Client: How does a nanobody grip a helical surface where greasy side chains, which favor burial, lie among charged ones that need water or a partner? My target is the DUSAM domain-containing protein from Haloferax.

Target: MTDAVDLPVRVRDALTAAFGDAREAIRSGDTETARECTEKASRILQHKVPPSPLKEQLKHGLAAVERTVADEPLVASEYLRLMKQLLDE

Starting nanobody: QVQLVESGGGLVQAGGSLRLSCAASRSDVSFNLMGWYRQAPGKQRELVADIFNNGNTNYADSVKGRFTIARDNAKNTAYLQMNSLKPEDTAVYYCNAISLGPGATSLWGQGTQVTVSS

Here is the predicted structure of the unmutated complex.
Amino acid sequence: MTDAVDLPVRVRDALTAAFGDAREAIRSGDTETARECTEKASRILQHKVPPSPLKEQLKHGLAAVERTVADEPLVASEYLRLMKQLLDE
Amino acid sequence: QVQLVESGGGLVQAGGSLRLSCAASRSDVSFNLMGWYRQAPGKQRELVADIFNNGNTNYADSVKGRFTIARDNAKNTAYLQMNSLKPEDTAVYYCNAISLGPGATSLWGQGTQVTVSS
């Protein structure tokens, strides 16, 4: 029986991987790849995550990454780490 | 509007200690993550330590065992205890706070200079 409070393992893993890939792209200075990773995460969120407080927090975090990735990459990386932490809770 | 105000920097001899504070100007705003970054002349700003609202901490390898981060959620304040300071710790230290609420906010403090003389 699946716990409806937790995301399916496949969805959580996909989001975690996208956030990790975005962080690695930021570390390499590859802003375009970072945006592609966050766009992928946005599509997963939209289509695979039901309405929830977690979904809203992740939507806000992804918007913040988009706003910061070019000019404040360290901040963007920290938003991504925070979002990964939320998935592990 | 919320502002972050840092204090506690200064000049100290190697081996000494300093305690940095970062206070949010409003106690009714909560942050998911508060932390310190530092930037030495000619270097990129780097993470020193941060602390989640659930108490989980993270430290740069270079400061583990010497620095301790804590937060007081009632005062909306984060503290960085810096012990066994080295000349390599000399930098401007910046507080950062991040919220995932509506309009997701990232704030920086003004920076406080820490200078460690050998």
């Amino acid at each position: 029986m699946t716990d409806a409070v937790d995301l399916p393992v496949r969805v959580r893993d996909a989001l975690t991987a996208a956030f990790g890939d975005a962080r690695e792209a930021i570390r390499s200075g590859d802003t375009e790849t970072a945006r592609e990773c966050t766009e992928k995460a946005s599509r997963i969120l939209q289509h695979k995550v039901p309405p929830s407080p977690l979904k809203e927090q992740l939507k806000h975090g992804l918007a913040a990454v988009e706003r910061t990735v070019a000019d404040e990459p360290l901040v963007a990386s920290e938003y991504l780490r925070l979002m990964k932490q939320l998935l592990d809770e | 509007q919320v502002q972050l105000v840092e204090s506690g920097g200064g000049l100290v001899q190697a081996g000494g200690s300093l305690r940095l504070s970062c206070a949010a100007s409003r106690s009714d705003v909560s942050f998911n993550l508060m932390g310190w970054y530092r930037q030495a002349p000619g270097k990129q700003r780097e993470l020193v330590a941060d602390i989640f609202n659930n108490g989980n901490t993270n430290y740069a390898d270079s400061v583990k065992g010497r620095f301790t981060i804590a937060r007081d959620n009632a005062k909306n304040t984060a503290y960085l205890q810096m012990n066994s300071l080295k000349p390599e710790d000399t930098a401007v230290y910046y507080c950062n706070a991040i919220s995932l609420g509506p309009g997701a906010t990232s704030l920086w403090g003004q920076g406080t200079q820490v200078t460690v003389s050998s």

Consultant: The binder's CDR3 lies across target His60, Tyr79 and Leu82, while CDR2 meets target Arg81, Gln85 and Glu89. Numbering is sequential along each chain, with no antibody scheme. All structures and binding outcomes here are computed predictions, not measurements. Each mutant is compared with the baseline, the best design so far.

Client: Claim: the N32Q, P102G, A104I mutant binds better than the start. Agree or disagree?

Consultant: Disagree; predicted binding is far worse. Originally, binder Asn32 touches target Leu82, and binder Pro102 and Ala104 rest against target His60. The mutant has no reliable placement, so contacts cannot identify the cause.

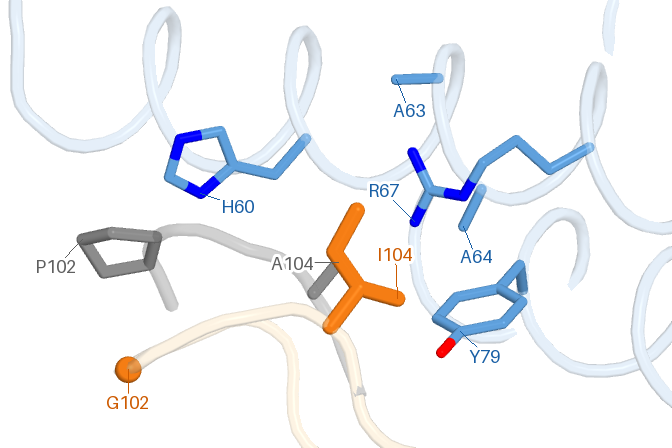
A104I and P102G, with old side chains gray, new ones orange, and target residues including His60 and Arg67 blue. These views use one predicted model apiece and draw its polar contacts as dashes; the text counts only contacts that most of the models share.

Client: Tell me whether F52L with I98N affects binding.

Consultant: It seems to: modelled binding weakens sharply. Binder Phe52 covers target Leu82 and Gln85, and binder Ile98 meets target Glu78 and Tyr79. Reducing that nonpolar cover may hurt, but the mutant's position is uncertain.

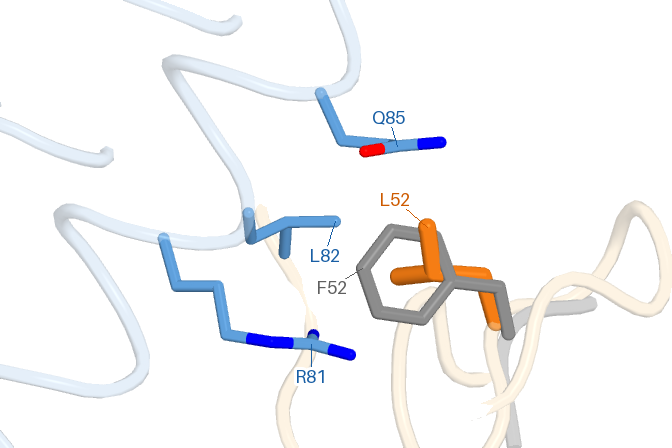
F52L beside target Arg81, Leu82 and Gln85.

Client: What are D50Y and T105I likely to do?

Consultant: Diminish binding, by prediction. Binder Tyr50 lies against target Arg81 and hydrogen-bonds to it, perhaps a poor trade for aspartate's salt bridge. Binder position 105 keeps its backbone hydrogen bond to target Tyr79.

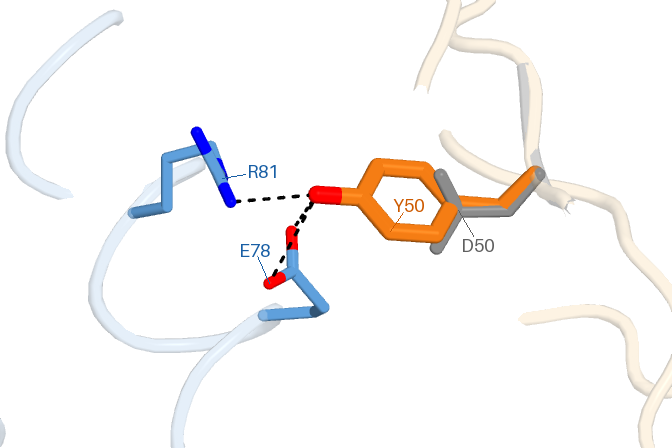
D50Y near target Glu78 and Arg81, with the old binder laid onto the new pose.

Client: Suppose I claim that N32Q with S106F beats the baseline.

Consultant: I agree; predicted binding is far better, and this becomes the baseline. Binder Ser106 contacts only target Tyr79. Phenylalanine keeps the backbone hydrogen bond there and also reaches target Val75 and Glu78, plausibly burying more of the helix. Binder Gln32 still touches target Leu82, and neither substitution can be credited alone.

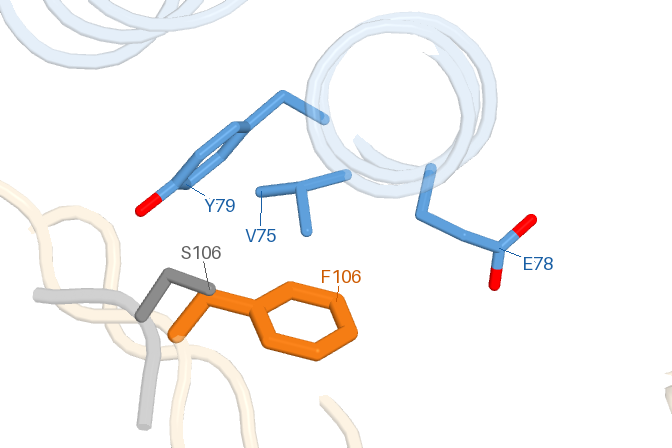
S106F beside target Val75, Glu78 and Tyr79.

Client: Does adding L33I and L100Y affect binding?

Consultant: Apparently: predicted binding falls steeply. Binder Leu33 and Leu100 both touch target Leu82, and the latter also meets target Gln57 and Tyr79. Leucine's shape may matter, though no dependable complex emerges to show it.

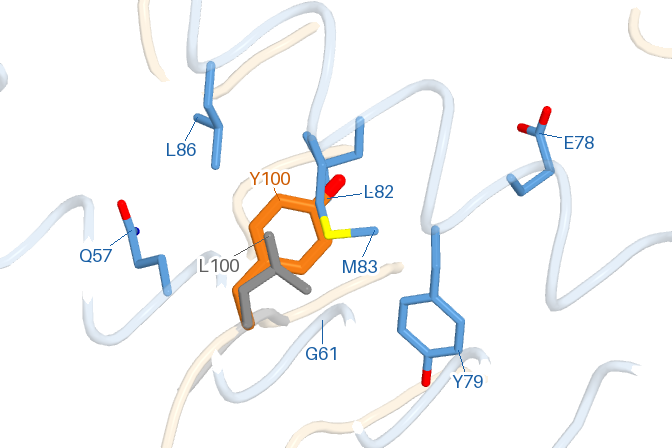
L100Y laid onto the baseline pose, near target Gln57, Tyr79 and Leu82.

Client: What should I expect from N56D and A104S?

Consultant: Much weaker predicted binding. Binder Ser104 replaces alanine's packing against target His60 with a hydrogen bond to its backbone, while neighboring CDR3 backbone bonds to target His60 and Arg67 disappear. The hydroxyl may unsettle the loop. Binder residue 56 only grazes target Gln85 either way.

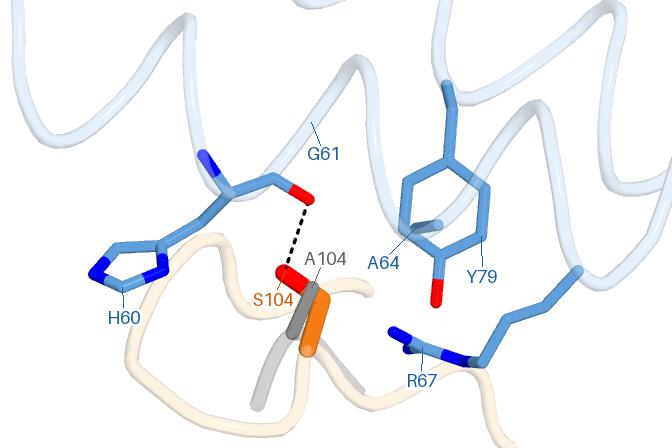
A104S near target His60, Arg67 and Tyr79.

Client: Claim: I98T, L100T and F106L make a better binder. Agree?

Consultant: Disagree; it is predicted to bind far worse, with no trustworthy placement. All three original side chains surround target Tyr79, so shrinking them and adding hydroxyls probably dismantles a hydrophobic cluster.

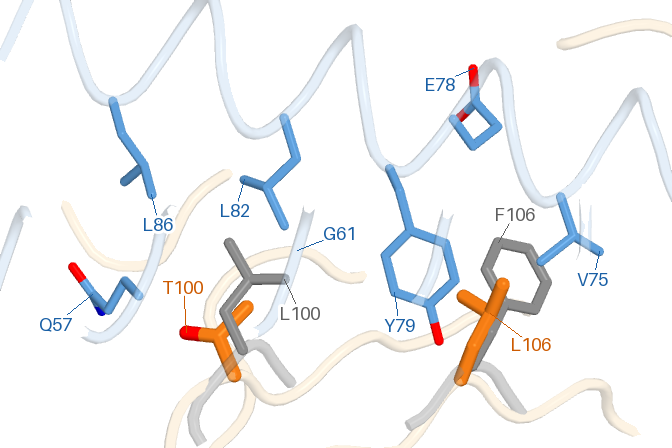
L100T and F106L laid onto the baseline pose, near target Val75, Tyr79 and Leu82.

Client: Tell me whether N56D, T105A and F106W matter.

Consultant: They seem to: computed binding weakens greatly. Binder Trp106 keeps phenylalanine's partners, Asp56 gains a hydrogen bond to target Gln85, and binder position 105 stays marginal. However, binder Ile98 loses target Glu78 and binder Ala104 loses target Tyr79, so the larger ring may displace its neighbors.

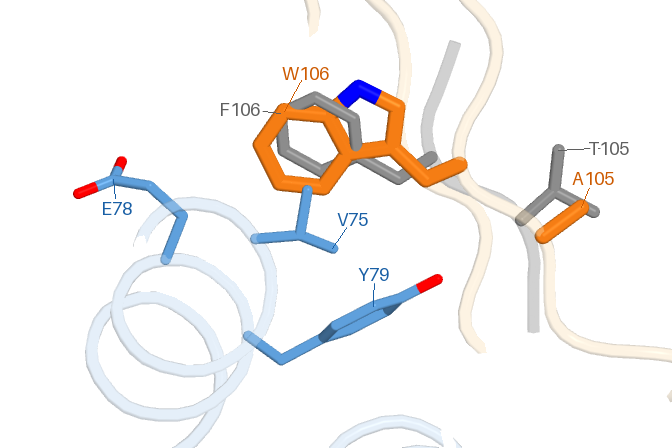
F106W and T105A beside target Val75, Glu78 and Tyr79.

Client: What are N58T and F106Y likely to do?

Consultant: Likely diminish binding, in the model. Binder Thr58 gains a hydrogen bond to target Arg81, but binder Tyr106 leaves target Glu78 and Tyr79 for Thr68 and Glu72. The added hydroxyl may not suit the ring's former seat.

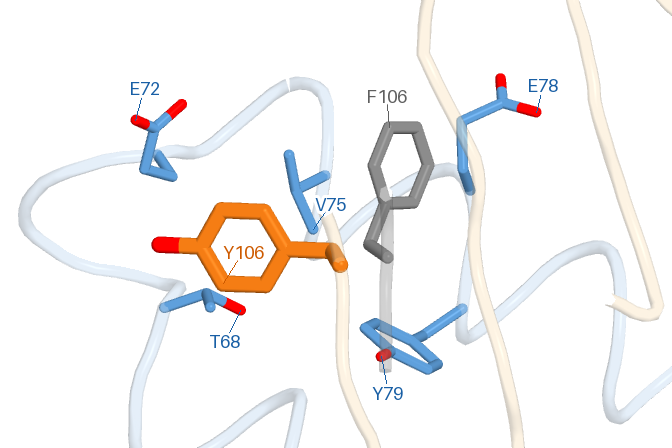
F106Y among target Thr68, Glu72, Val75 and Tyr79.

Client: Would you agree that F52P with I98H improves on the baseline?

Consultant: No, predicted binding is far worse. Binder Phe52 and Ile98 both cover target Leu82. Proline may distort the binder's strand, and histidine is more polar than isoleucine, but the new contacts are unresolved.

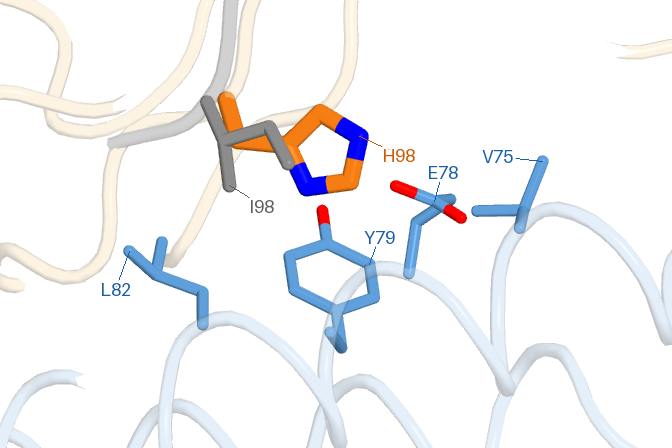
I98H near target Glu78, Tyr79 and Leu82.

Client: Do L33Y and A104M change binding?

Consultant: They appear to: expected binding drops heavily. Binder Leu33 meets target Leu82, and binder Ala104 nestles against target His60 and Tyr79. Larger residues may not fit, although the mutant's placement is too uncertain to tell.

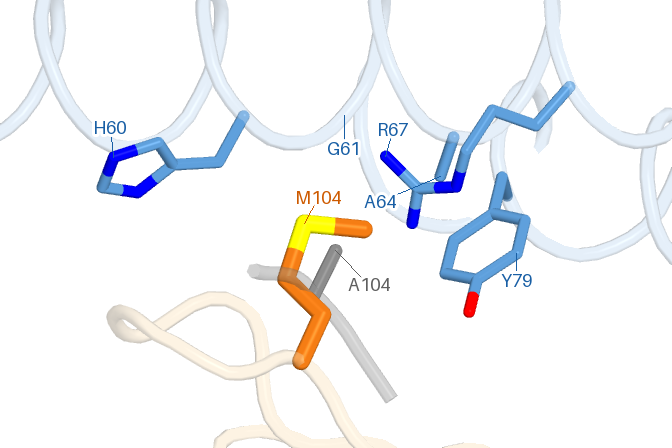
A104M near target His60, Ala64 and Tyr79.

Client: What's the likely effect of F52Y, I98R and P102R?

Consultant: Weaker predicted binding. Binder Arg98 forms a salt bridge with target Glu78, but leaves target Tyr79 and approaches the like-charged Arg81, which may cancel the benefit. Binder Tyr52 keeps phenylalanine's contacts, while Arg102 only brushes target His60, where proline sits closely.

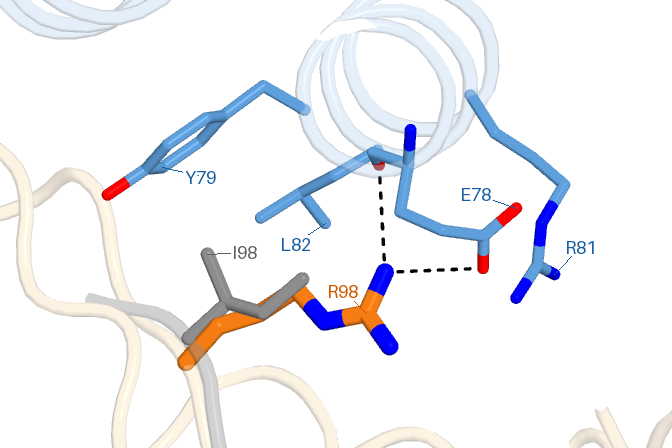
I98R beside target Glu78, Tyr79 and Arg81.

Client: Claim: S30R, I98V and G101R give a better binder. Agree or disagree?

Consultant: Agree, it is predicted to bind better, and all three join the baseline. Binder Val98 gives up target Glu78 but stays against Tyr79 and Leu82. Binder Arg101 lies along target Gln57, which gains a hydrogen bond from binder Gln32, and binder Pro102 takes over glycine's backbone bond to target His60. Binder residue 30 makes no lasting contact before or after. The individual contributions are unknown.

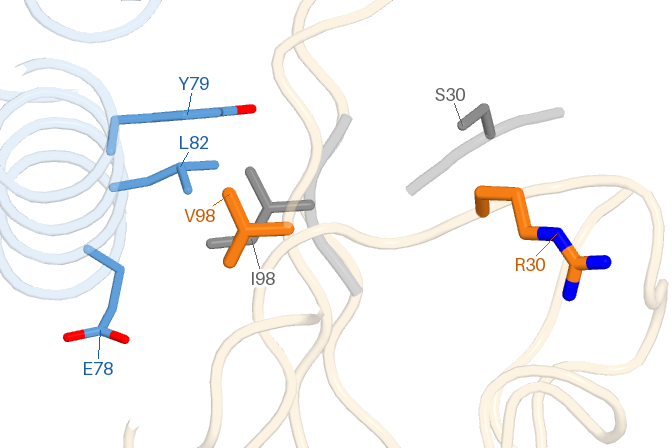
I98V and S30R, with target Glu78, Tyr79 and Leu82.

Client: Tell me whether D50S, F52E and V98Y affect binding.

Consultant: They seem to: modelled binding weakens severely, with no credible arrangement. Serine cannot keep binder Asp50's salt bridge to target Arg81, and the other substitutions may force charge and bulk against target Leu82.

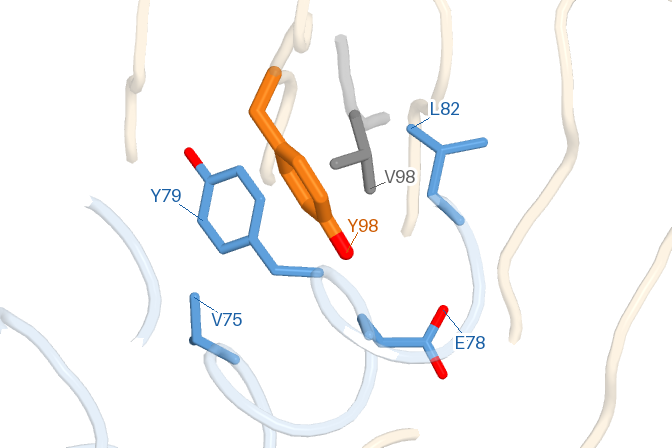
V98Y near target Glu78, Tyr79 and Leu82.

Client: What are N53S, N56R and F106S likely to do?

Consultant: Greatly diminish predicted binding. Binder Ser106 holds target Tyr79 but loses Val75 and Glu78, which suggests the ring matters. Binder Arg56 gains a hydrogen bond to target Gln85, and binder position 53 loses a faint contact with target Glu89.

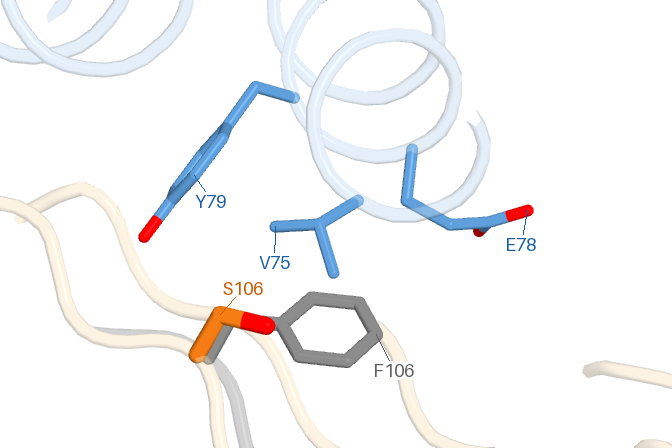
F106S beside target Val75, Glu78 and Tyr79.

Client: Say I claim that F52W with N58K beats the baseline.

Consultant: I disagree; computed binding is worse. Binder Trp52 still covers target Leu82 and Gln85, and binder position 58 still skims target Arg81. But binder Leu33 loses target Leu82 and binder Asn54 loses target Glu89, perhaps to accommodate the bigger ring.

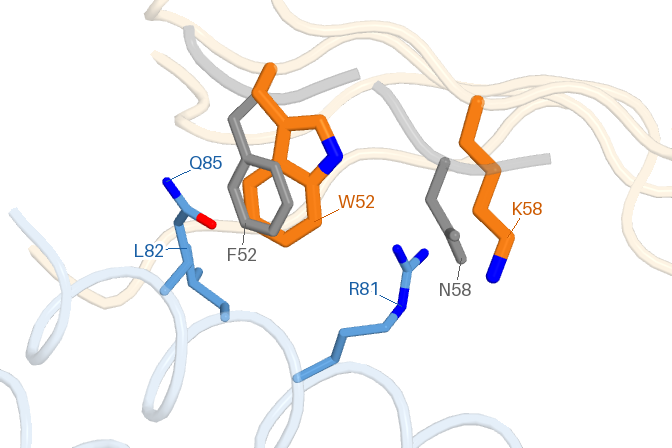
F52W and N58K near target Arg81, Leu82 and Gln85.

Client: Do F52T, N56K and P102V make a difference?

Consultant: Seemingly: predicted binding weakens. Binder Thr52 loses the ring's contact with target Leu82, probably leaving it less buried. Binder Val102 lacks proline's backbone bond to target His60, and binder Lys56 hardly reaches target Asp88.

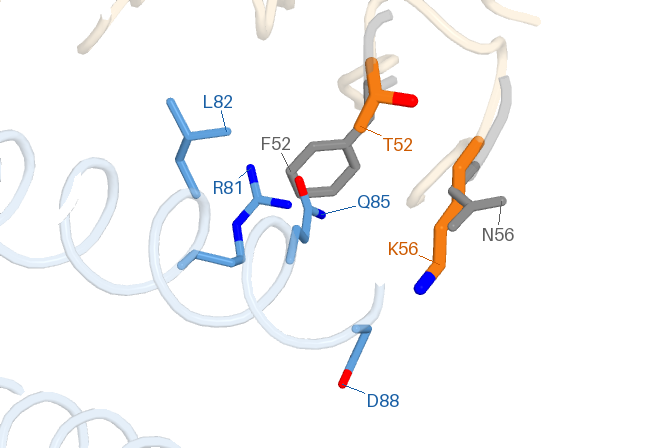
F52T and N56K near target Leu82, Gln85 and Asp88.

Client: What would N54S and T105L likely do?

Consultant: Reduce predicted binding sharply. Local contacts don't explain it: binder position 54 keeps its hydrogen bond to target Glu89, and binder position 105 stays peripheral. Elsewhere, binder Gln32 and Leu100 lose hydrogen bonds to target Gln57 and His60 respectively, so the loops may shift.

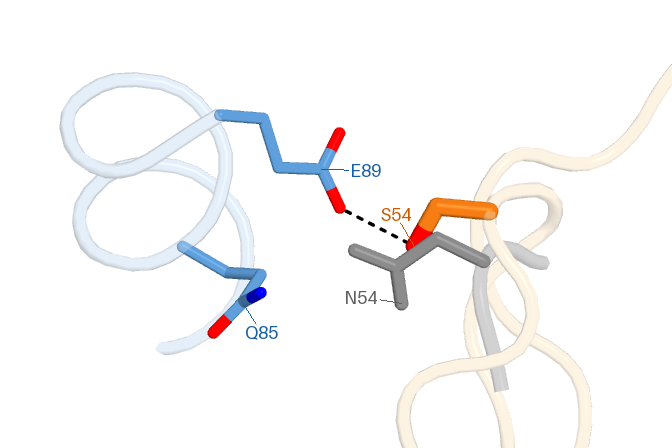
N54S beside target Gln85 and Glu89.

Client: Which design comes out best?

Consultant: The one carrying S30R, N32Q, I98V, G101R and S106F. It has a confidently modelled interface and is predicted to bind far better than the start.

Final nanobody: QVQLVESGGGLVQAGGSLRLSCAASRSDVRFQLMGWYRQAPGKQRELVADIFNNGNTNYADSVKGRFTIARDNAKNTAYLQMNSLKPEDTAVYYCNAVSLRPGATFLWGQGTQVTVSS

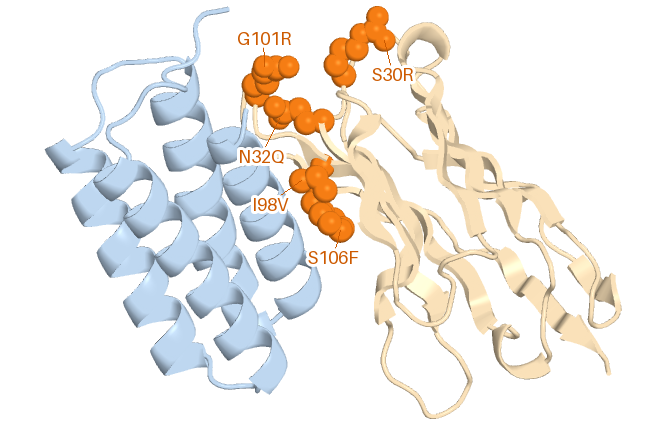
The final complex, with the target pale blue, the binder pale orange, and side chains that differ from the start as orange spheres.

Client: So what does this target want from a binder?

Consultant: The predictions favor closely fitted nonpolar cover over target Val75, Tyr79 and Leu82. On the binder, that means phenylalanine at 106 and 52, leucine at 33 and 100, valine or isoleucine at 98, and a small alanine at 104. Around that core, they favor polar pairs: binder Asp50 with target Arg81, binder Asn54 with target Glu89, binder Gln32 with target Gln57, and the CDR3 backbone with target His60 and Tyr79.

Because the substitutions come in groups, each preference is an inference. Still, the predictions argue against larger rings, added hydroxyls or charges in the core, and against giving up core packing for a hydrogen bond at the rim.